# Side-chain edits in a minibinder against a possible bacterial arsenate reductase

The surface covered by the binder was a short stretch of the target, a possible arsenate reductase from bacteria, where helical segments and their connecting loops displayed leucine, histidine and proline among charged side chains. The binder was a helical miniprotein of 91 residues.

Target sequence: MIQIFGTAKCKATRAAQRFFADRGIKVQLVELREKGLSKGELASVARAVGGVRALYDAESARVKERGLQHLGPSDARIAELLVDDPLLLRTPIVRDGTRACVGAAEATWKAFADAAKGG

Starting binder sequence: MNEKVKKILEKLEEFFKLAKKEKGDRKKIYKVAKKMFGDELEKLSIKELKELLKELKIVWHTKEIQKSAAKQHHLEIFVAYVSKVLKEKMQ

Predicted complex (target, then binder):
């Protein structure tokens, strides 16, 4: 099952949803305003994308709202923050088992879609 | 270091003790920060608030803070408050 983590207001999240819907592939949408990633899920996604910092949206309104730009938190603290406050996440995150990507990544979405169909 | 900024920094341990009583509740810890530091922060200039934020970043990277998830949480909340006061002054 392909999962998409994001918010309804995120243009790229909506683009990911449309991408898989146009190809007849069912996805589970996880709305980050309601639910986040578990510690295990975050660790798995972080491994797939090359580290937890890739999932941290340092320029987001949420980071600025919390003043986090003034601290420069470590990767270990970022991992804790992302579990506690999913709105700090860069979106969308598209996950398929142990594979994942973050952001607008249509080529990677295509690879996930092809695998889901050809399987 | 500015004497007003130094006095605020000297009160951080008292803040951590009071904040711990709120058991991680972000809203309650923020209220503790506002009650304890609000008058002092309002008297700081923009330059002094920026200096305070620089000093808080230094405190953040100390072993004491980095070893304690609770102190990290409390300091993050205090920084959020200082950042808000600074933003309001710059309007």
């Amino acid at each position: 099952m392909i999962q998409i983590f994001g918010t309804a207001k995120c243009k790229a999240t909506r683009a990911a949803q449309r991408f898989f819907a146009d190809r007849g592939i069912k996805v589970q949408l996880v709305e980050l305003r309601e639910k986040g990633l578990s510690k295990g899920e975050l660790a798995s996604v972080a491994r797939a994308v090359g580290g937890v910092r890739a999932l941290y949206d340092a320029e987001s309104a949420r980071v600025k709202e919390r003043g986090l730009q003034h601290l420069g938190p470590s990767d270990a603290r970022i991992a804790e923050l992302l579990v506690d406050d999913p709105l700090l996440l860069r979106t969308p995150i598209v996950r398929d088992g142990t594979r994942a990507c973050v952001g607008a990544a249509e080529a990677t979405w295509k690879a996930f879609a092809d695998a889901a169909k050809g399987g | 270091m500015n004497e007003k900024v130094k006095k605020i920094l000297e009160k951080l341990e008292e803040f951590f003790k009071l904040a711990k009583k709120e058991k991680g509740d972000r809203k309650k810890i923020y209220k503790v920060a506002k009650k304890m530091f609000g008058d002092e922060l309002e008297k700081l200039s923009i330059k002094e608030l920026k200096e305070l934020l620089k000093e808080l970043k230094i405190v953040w990277h100390t072993k004491e803070i980095q070893k304690s998830a609770a102190k990290q949480h409390h300091l993050e909340i205090f920084v959020a408050y200082v950042s808000k006061v600074l933003k309001e002054k710059m309007q």

In the starting model, binder helices 3 and 5 lay against the target between its Arg66 and Arg77, with helix 2 nearby. All structures, and all judgments of whether an edit strengthened, weakened or maintained binding, came from computation rather than measurement. A script chose the edits and applied each trial to the best design so far, here called the template. Edited positions always belong to the binder.

## Trial 1. Ile8Val + Ser83His

Ile8, in helix 1, had no persistent contact with the target, while Ser83, in helix 5, formed a hydrogen bond to target His70. The modelled interaction got stronger, and the variant became the template.

His83 preserved the bond to His70, rested against target Gly67 and His70, and also hydrogen-bonded to the backbone of target Lys64. Val8 stayed out of contact. The longer reach and broader face of histidine probably accounted for the gain, although the edits were not tested separately.

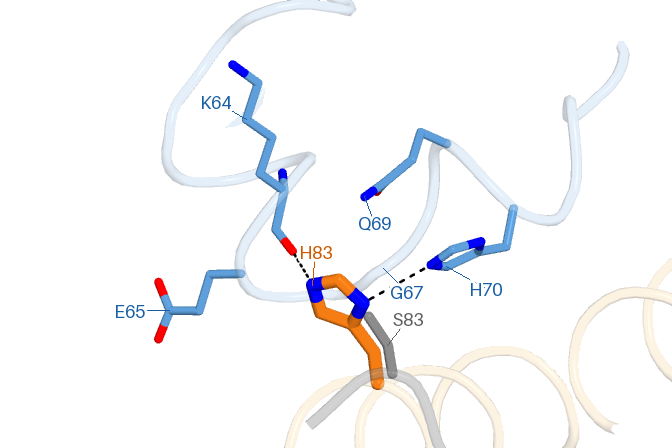
Ser83His near target Lys64, Gly67 and His70, with the old side chain in gray, the new one in orange and target residues in blue. In every panel, a dashed line is a polar contact in that particular model; some don't hold up in repeat predictions, and the text doesn't count them.

## Trial 2. Leu53Gln + Lys57Tyr

Both edits fell in helix 3, where Leu53 lay against target His70 and Lys57 against target Leu71. The pair was predicted to impair binding severely, and the template was kept.

The variant could not be placed reliably on the target, so its contacts were unknown. Either a polar amide in place of leucine or a bulky ring in place of flexible lysine could have disturbed the packing.

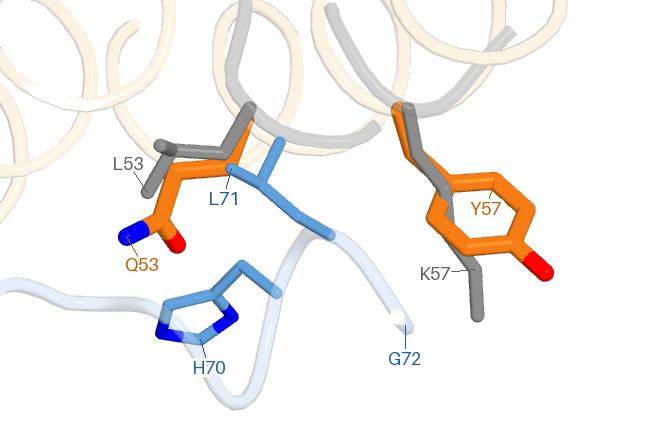
Leu53Gln + Lys57Tyr beside target His70, Leu71 and Gly72.

## Trial 3. Arg26Val + Glu76His

Arg26, in helix 2, sat near the similarly charged target Arg66. Glu76, in helix 5, packed against target Leu68 and Leu71 and formed a salt bridge with target Arg77. Replacing both was computed to be highly unfavorable, and neither edit was retained.

No dependable bound arrangement emerged. Removing a positive charge near Arg66 would not ordinarily be costly, so suspicion fell on position 76, where a largely neutral histidine could not reproduce the salt bridge. This trial alone could not assign the loss.

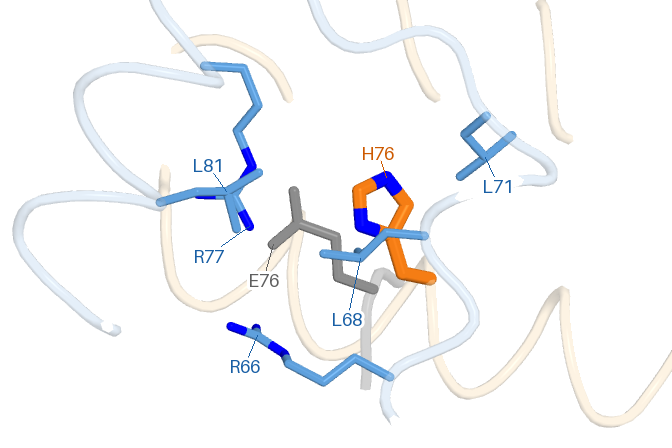
Glu76His among target Leu68, Leu71 and Arg77.

## Trial 4. Leu53Gln

Leu53, the neighbor of target His70, was now changed to glutamine with Lys57 left intact. The modelled interaction became much weaker, and the edit was discarded.

The binder's position on the target was again uncertain. This edit was thus sufficient for a loss like that in trial 2, leaving the effect of Lys57Tyr unresolved. Glutamine is close to leucine in size, which suggested that a nonpolar surface mattered against the His70 ring.

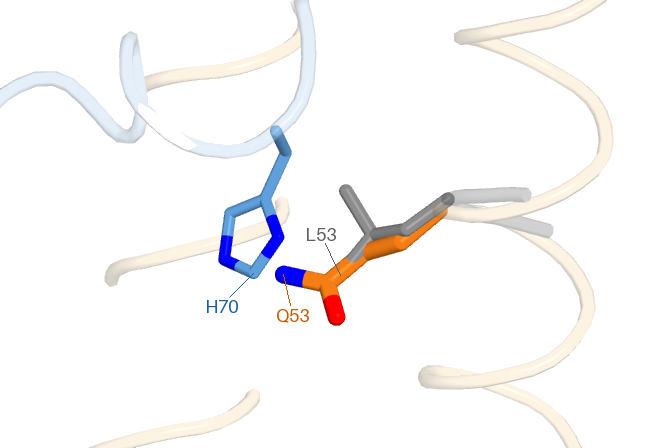
Leu53Gln next to target His70.

## Trial 5. Leu53Ser + Val79Leu

In the template, Leu53 and the helix 5 residue Val79 both touched target His70, and Val79 also met target Leu71. The double variant was far inferior by the score and was set aside.

Its model was too uncertain for contacts to be read. Small, polar serine plausibly removed the nonpolar packing at position 53. The larger leucine might also have crowded position 79, but its effect was not isolated.

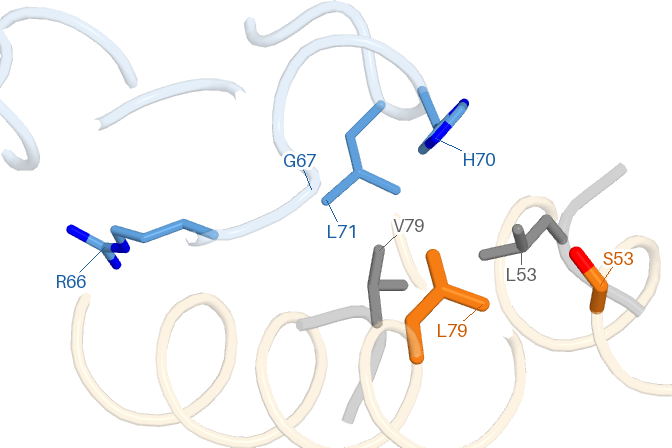
Leu53Ser + Val79Leu with target Arg66, Gly67, His70 and Leu71.

## Trial 6. Trp60Tyr

Trp60, in helix 3, spread its ring system over target Leu71, Pro73 and Arg77. Tyrosine was predicted to improve binding greatly, and this design became the template.

Tyr60 remained against Leu71 and Pro73 but no longer reached Arg77. The adjacent binder residue, His61, gained hydrogen bonds to the backbone of target Leu71 and Gly72. The smaller ring may have let helix 3 settle more favorably against the target loop, so that the benefit arose through an unedited neighbor.

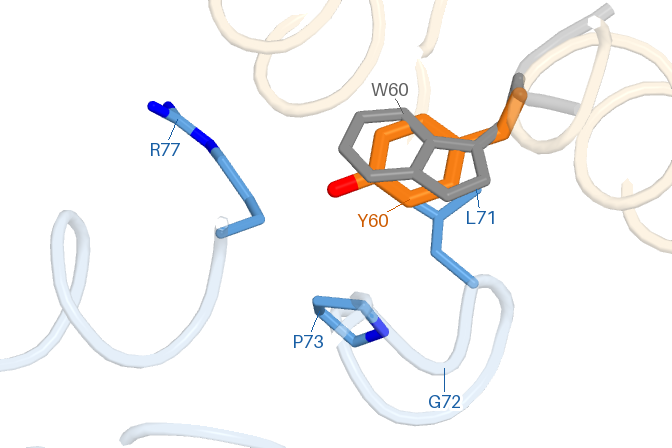
Trp60Tyr alongside target Leu71, Gly72, Pro73 and Arg77.

## Trial 7. Glu76Trp + His83Val

Glu76 paired with target Arg77 and lay over target Leu68 and Leu71, while His83 engaged target Lys64, Gly67 and His70. With both replaced, the modelled interaction weakened sharply, so the template stood.

The prediction offered no trustworthy complex. Tryptophan lacks the charge needed for the salt bridge, and the valine side chain cannot form hydrogen bonds. Either deficit, or both, could have been responsible.

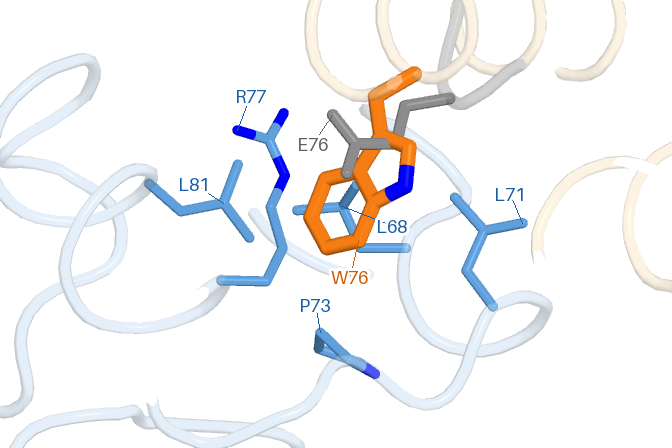
Glu76Trp with target Leu68, Leu71, Pro73 and Arg77.

## Trial 8. Arg26Trp + Gln72Asn

Arg26 was still close to target Arg66, and Gln72, in helix 5, leaned on target Arg77. Predicted binding was essentially unchanged, and the edits were not carried forward.

Trp26 made no lasting contact with the target, whereas Asn72 continued to touch Arg77. The shorter amide appeared adequate, and removing the like charge at position 26 brought no evident benefit in this combination.

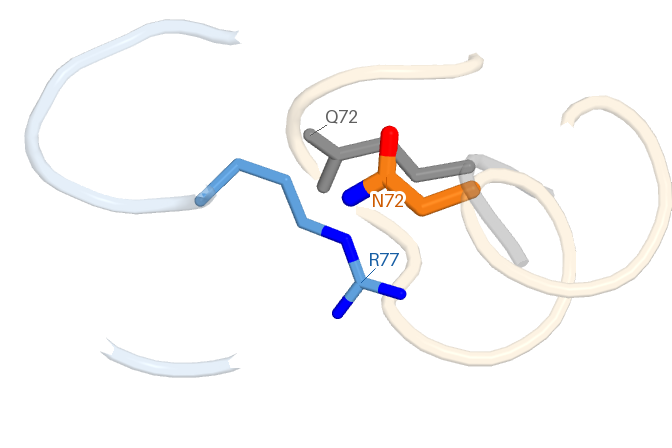
Gln72Asn beside target Arg77.

## Trial 9. Lys34Gln + His73Asn

Lys34, in helix 2, had no regular partner on the target, and His73, in helix 5, only grazed target Arg77. The variant was comparable to the template by the score and did not replace it.

Gln34 likewise lacked a partner, and Asn73 made the same marginal contact. Both positions probably contributed too little to the interface for these polar exchanges to matter.

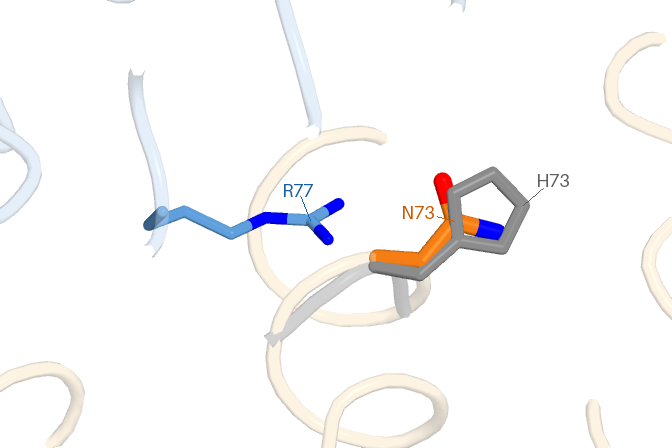
His73Asn near target Arg77.

## Trial 10. Glu76Ala

This single edit shortened the side chain that bridged to target Arg77 and packed against target Leu68 and Leu71. It was computed to be strongly unfavorable and was rejected.

The binder no longer adopted a well-defined position. Because alanine suits helices and is too small to introduce a clash, the loss most likely reflected the missing glutamate interactions. The edit removed charge and packing surface together, so their shares could not be distinguished.

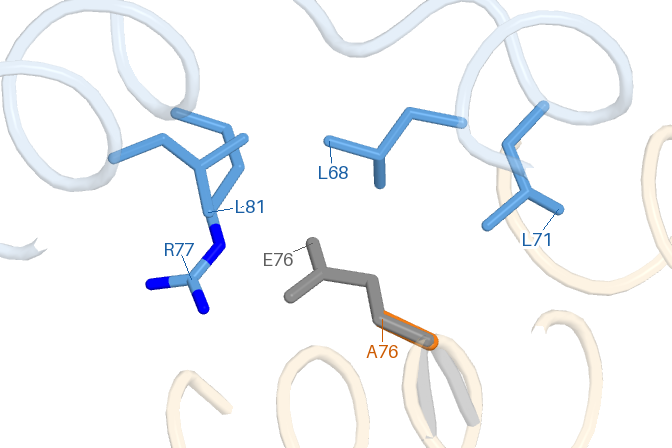
Glu76Ala, with the variant superimposed on the earlier design's pose, near target Leu68, Leu71, Arg77 and Leu81.

## Trial 11. Tyr60Phe

Tyr60, which rested on target Leu71 and Pro73, was stripped of its hydroxyl group. The modelled interaction held steady, and tyrosine stayed in the template.

Phe60 covered the same residues. The hydroxyl therefore seemed dispensable, supporting the idea that the gain in trial 6 came from the size and shape of the ring.

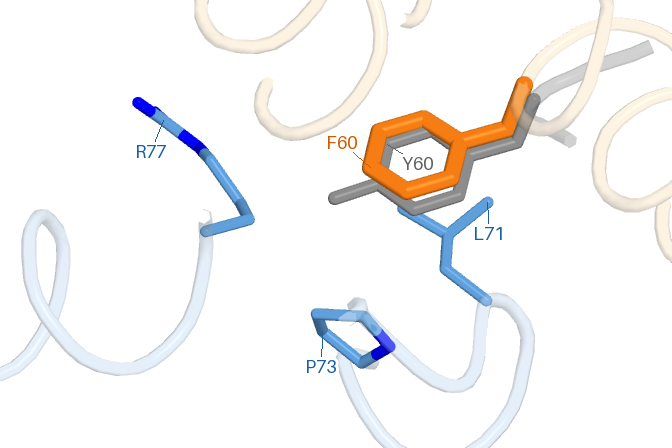
Tyr60Phe with target Leu71, Pro73 and Arg77.

## Trial 12. Leu53His

Histidine replaced the leucine that packed against target His70. A large impairment of binding was predicted, and Leu53 was kept.

His53 still touched His70, but contacts shifted elsewhere. Binder His61 lost its hydrogen bond to the backbone of target Gly72, binder His83 lost its bond to the backbone of target Lys64, and binder Val79 parted from His70. Binder Arg26 now lay against target Arg66 and approached another positive residue, target Arg62. The flat, polar ring may have altered how the whole binder was seated, even though the local contact survived.

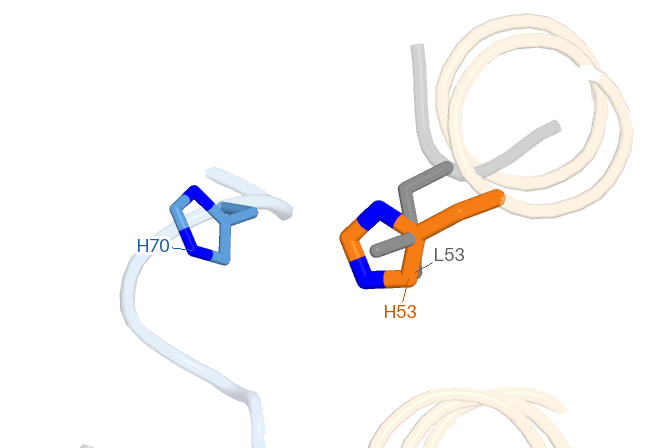
Leu53His next to target His70.

## Trial 13. Leu53Tyr + Glu76Tyr

Tyrosine was introduced at both Leu53, which met target His70, and Glu76, which met target Leu68, Leu71 and Arg77. By the score, the result was markedly inferior, and the template was unchanged.

No reliable binding geometry was obtained. Each position had already proved sensitive to a single edit. Large aromatic groups presumably failed to replace the compact leucine, the charged glutamate or both.

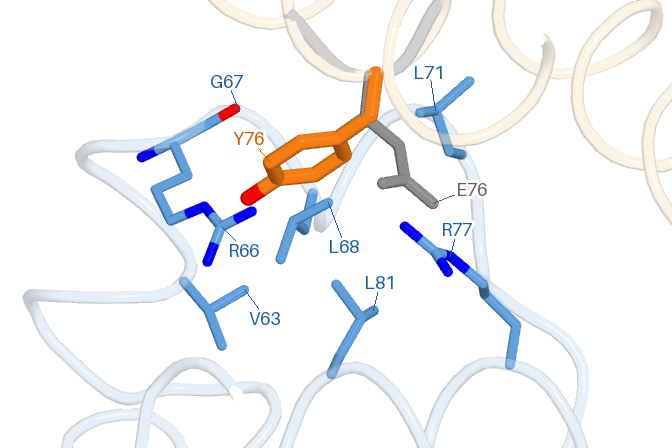
Glu76Tyr, with the variant overlaid on the earlier design's pose, among target Arg66, Leu68, Leu71 and Arg77.

## Trial 14. Arg26Met + Leu53Ile

The edits replaced Arg26, near target Arg66, and Leu53, against target His70. Their joint effect was computed to be about neutral, and neither was adopted.

Met26 brushed Arg66, and Ile53 maintained the packing against His70. Unlike the other replacements tried at position 53, isoleucine is aliphatic and the same size as leucine. This fitted a need for a medium-sized hydrocarbon side chain, with some freedom in its branching.

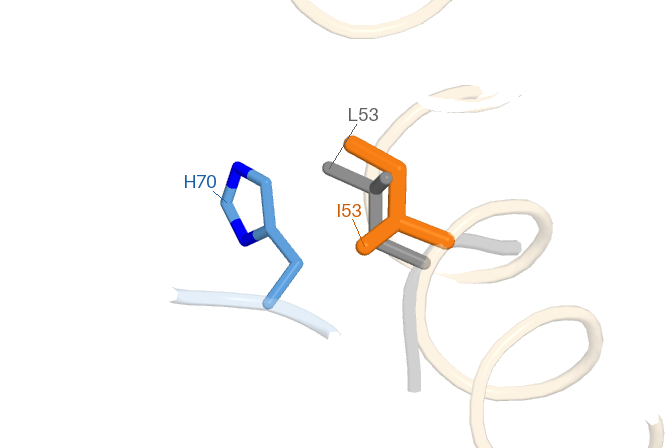
Leu53Ile beside target His70.

## Trial 15. Thr62Ser

Thr62 occupied a binder loop and made no consistent contact with the target. Serine left the modelled interaction much as it was, and the template retained threonine.

Ser62 did not engage the target either. Losing a methyl group outside the interface apparently had little consequence.

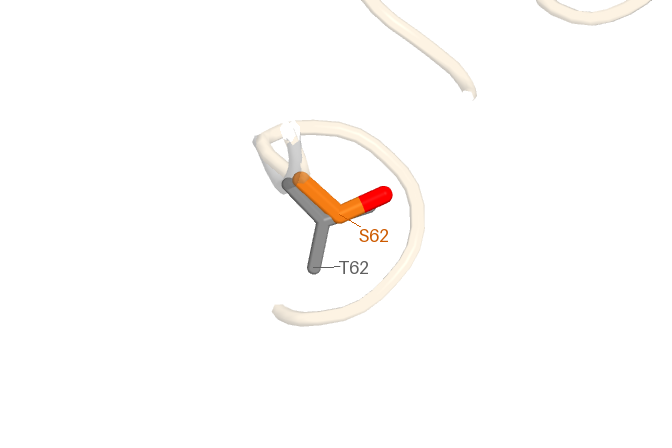
Thr62Ser, with no target residue near enough to be drawn.

## Trial 16. Arg26Asp + Ala69Ser

Arg26 placed a positive charge near target Arg66, while Ala69, in helix 5, made glancing contact with target Arg77 and Glu80. The combination was computed to be favorable and became the new template.

Ser69 formed a hydrogen bond to Glu80, whereas Asp26 had no stable contact with the target. The added hydroxyl offered a direct explanation, particularly as earlier variants lacking Arg26 had shown no gain. However, aspartate could also have supplied a longer-range attraction to this basic patch, and neither edit was tested alone.

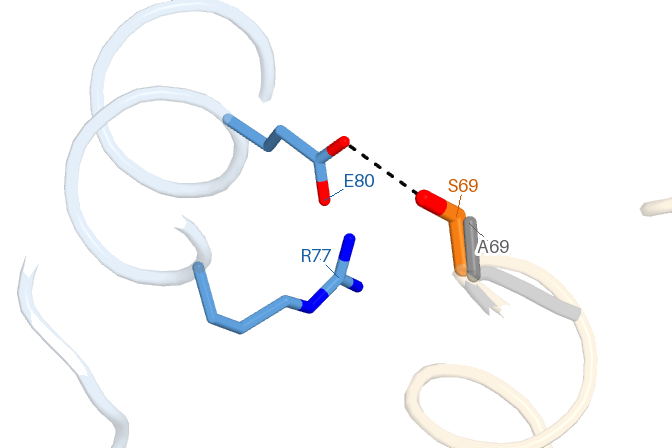
Ala69Ser near target Arg77 and Glu80.

## Trial 17. Ser69Arg + Glu76Arg

Arginine replaced both Ser69, the hydrogen-bond partner of target Glu80, and Glu76, which joined target Arg77 while covering target Leu68 and Leu71. The modelled interaction got far weaker, and both edits were dropped.

The complex could not be modelled with confidence. Reversing the charge at position 76 probably turned attraction to Arg77 into repulsion. Arg69 could in principle have paired with Glu80, but its own effect remained unknown.

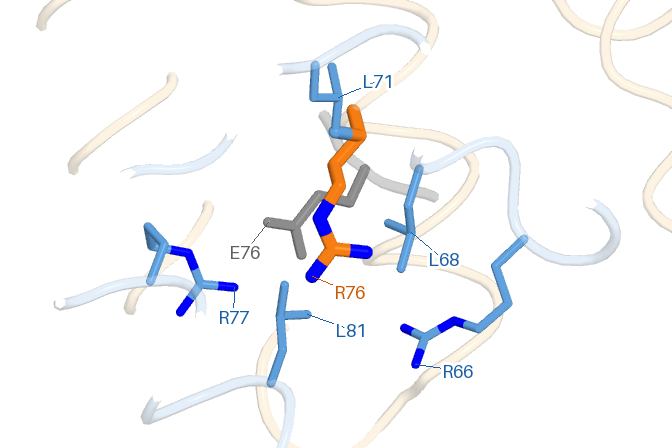
Glu76Arg among target Arg66, Leu68, Leu71 and Arg77.

## Trial 18. Tyr60Phe + Ala80Thr

Tyr60 lay on target Leu71 and Pro73, and Ala80, in helix 5, touched target Arg66. The variant was roughly level with the template by the score and was not taken forward.

Phe60 preserved the ring contacts, while Thr80 stayed against Arg66 and added a hydrogen bond to its backbone. Since Tyr60Phe alone had been neutral, Ala80Thr appeared to be so too. The new bond may have done little more than repay the cost of removing water from the polar groups.

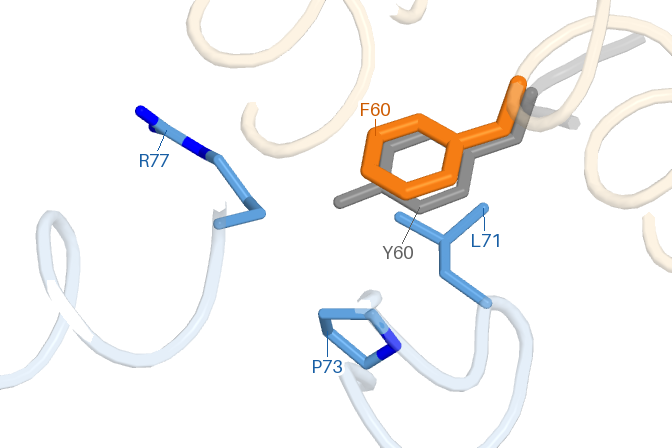
Tyr60Phe alongside target Leu71, Pro73 and Arg77.

## Trial 19. Ala80Lys

Ala80, in contact with target Arg66, was exchanged for a long, positively charged residue. No appreciable change in binding was predicted, and alanine was retained.

Lys80 packed against Arg66 despite their like charges. Its flexible chain may have provided the contact while keeping the amino group toward solvent. Together with the threonine variant, this suggested that the position had room to spare.

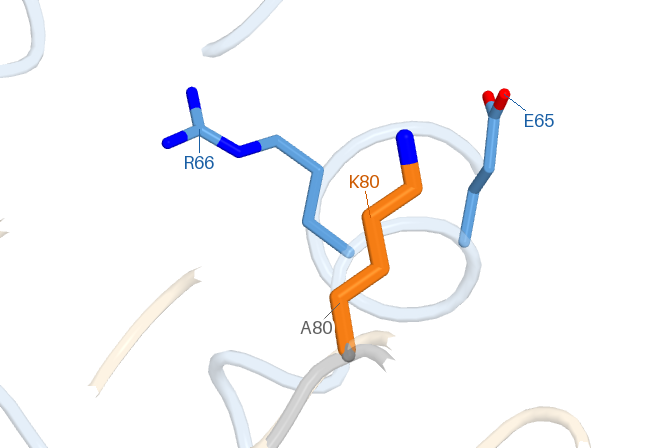
Ala80Lys beside target Glu65 and Arg66.

## The resulting design

The best design overall was the template established in trial 16, carrying Ile8Val + Arg26Asp + Trp60Tyr + Ala69Ser + Ser83His. It was far superior to the starting binder by the score, and its interface was predicted with confidence.

Final binder sequence: MNEKVKKVLEKLEEFFKLAKKEKGDDKKIYKVAKKMFGDELEKLSIKELKELLKELKIVYHTKEIQKSSAKQHHLEIFVAYVHKVLKEKMQ

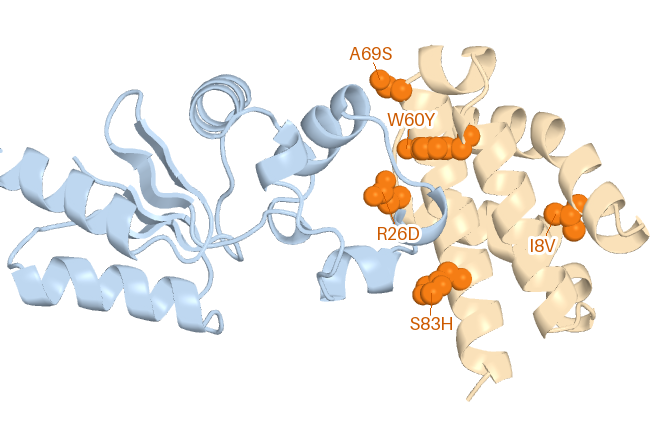
The whole final complex, with the target in pale blue, the binder in pale orange and side chains that differ from the start as orange spheres.

## What the predictions favored at this surface

Binder helices 3 and 5 carried the interface, gathered around target His70 and Leu71. The clearest predicted preferences were for a medium-sized aliphatic residue at position 53, leucine or isoleucine, against target His70, and for glutamate at position 76, pairing with target Arg77 while covering target Leu68 and Leu71. At position 60, a single aromatic ring, tyrosine or phenylalanine, was favored over tryptophan, apparently because it let binder His61 bond to the target backbone.

Histidine at position 83, reaching target Lys64 and His70, and serine at position 69, bonding to target Glu80, both accompanied predicted gains, although each arrived with another edit. Binder Lys57 and Val79 supplied further packing but were never changed alone. Binder positions 26, 34, 62, 72, 73 and 80 appeared more permissive. The predictions argued most strongly against polar or aromatic residues at position 53 and against giving up Glu76, since every variant that did either was computed to bind much more weakly.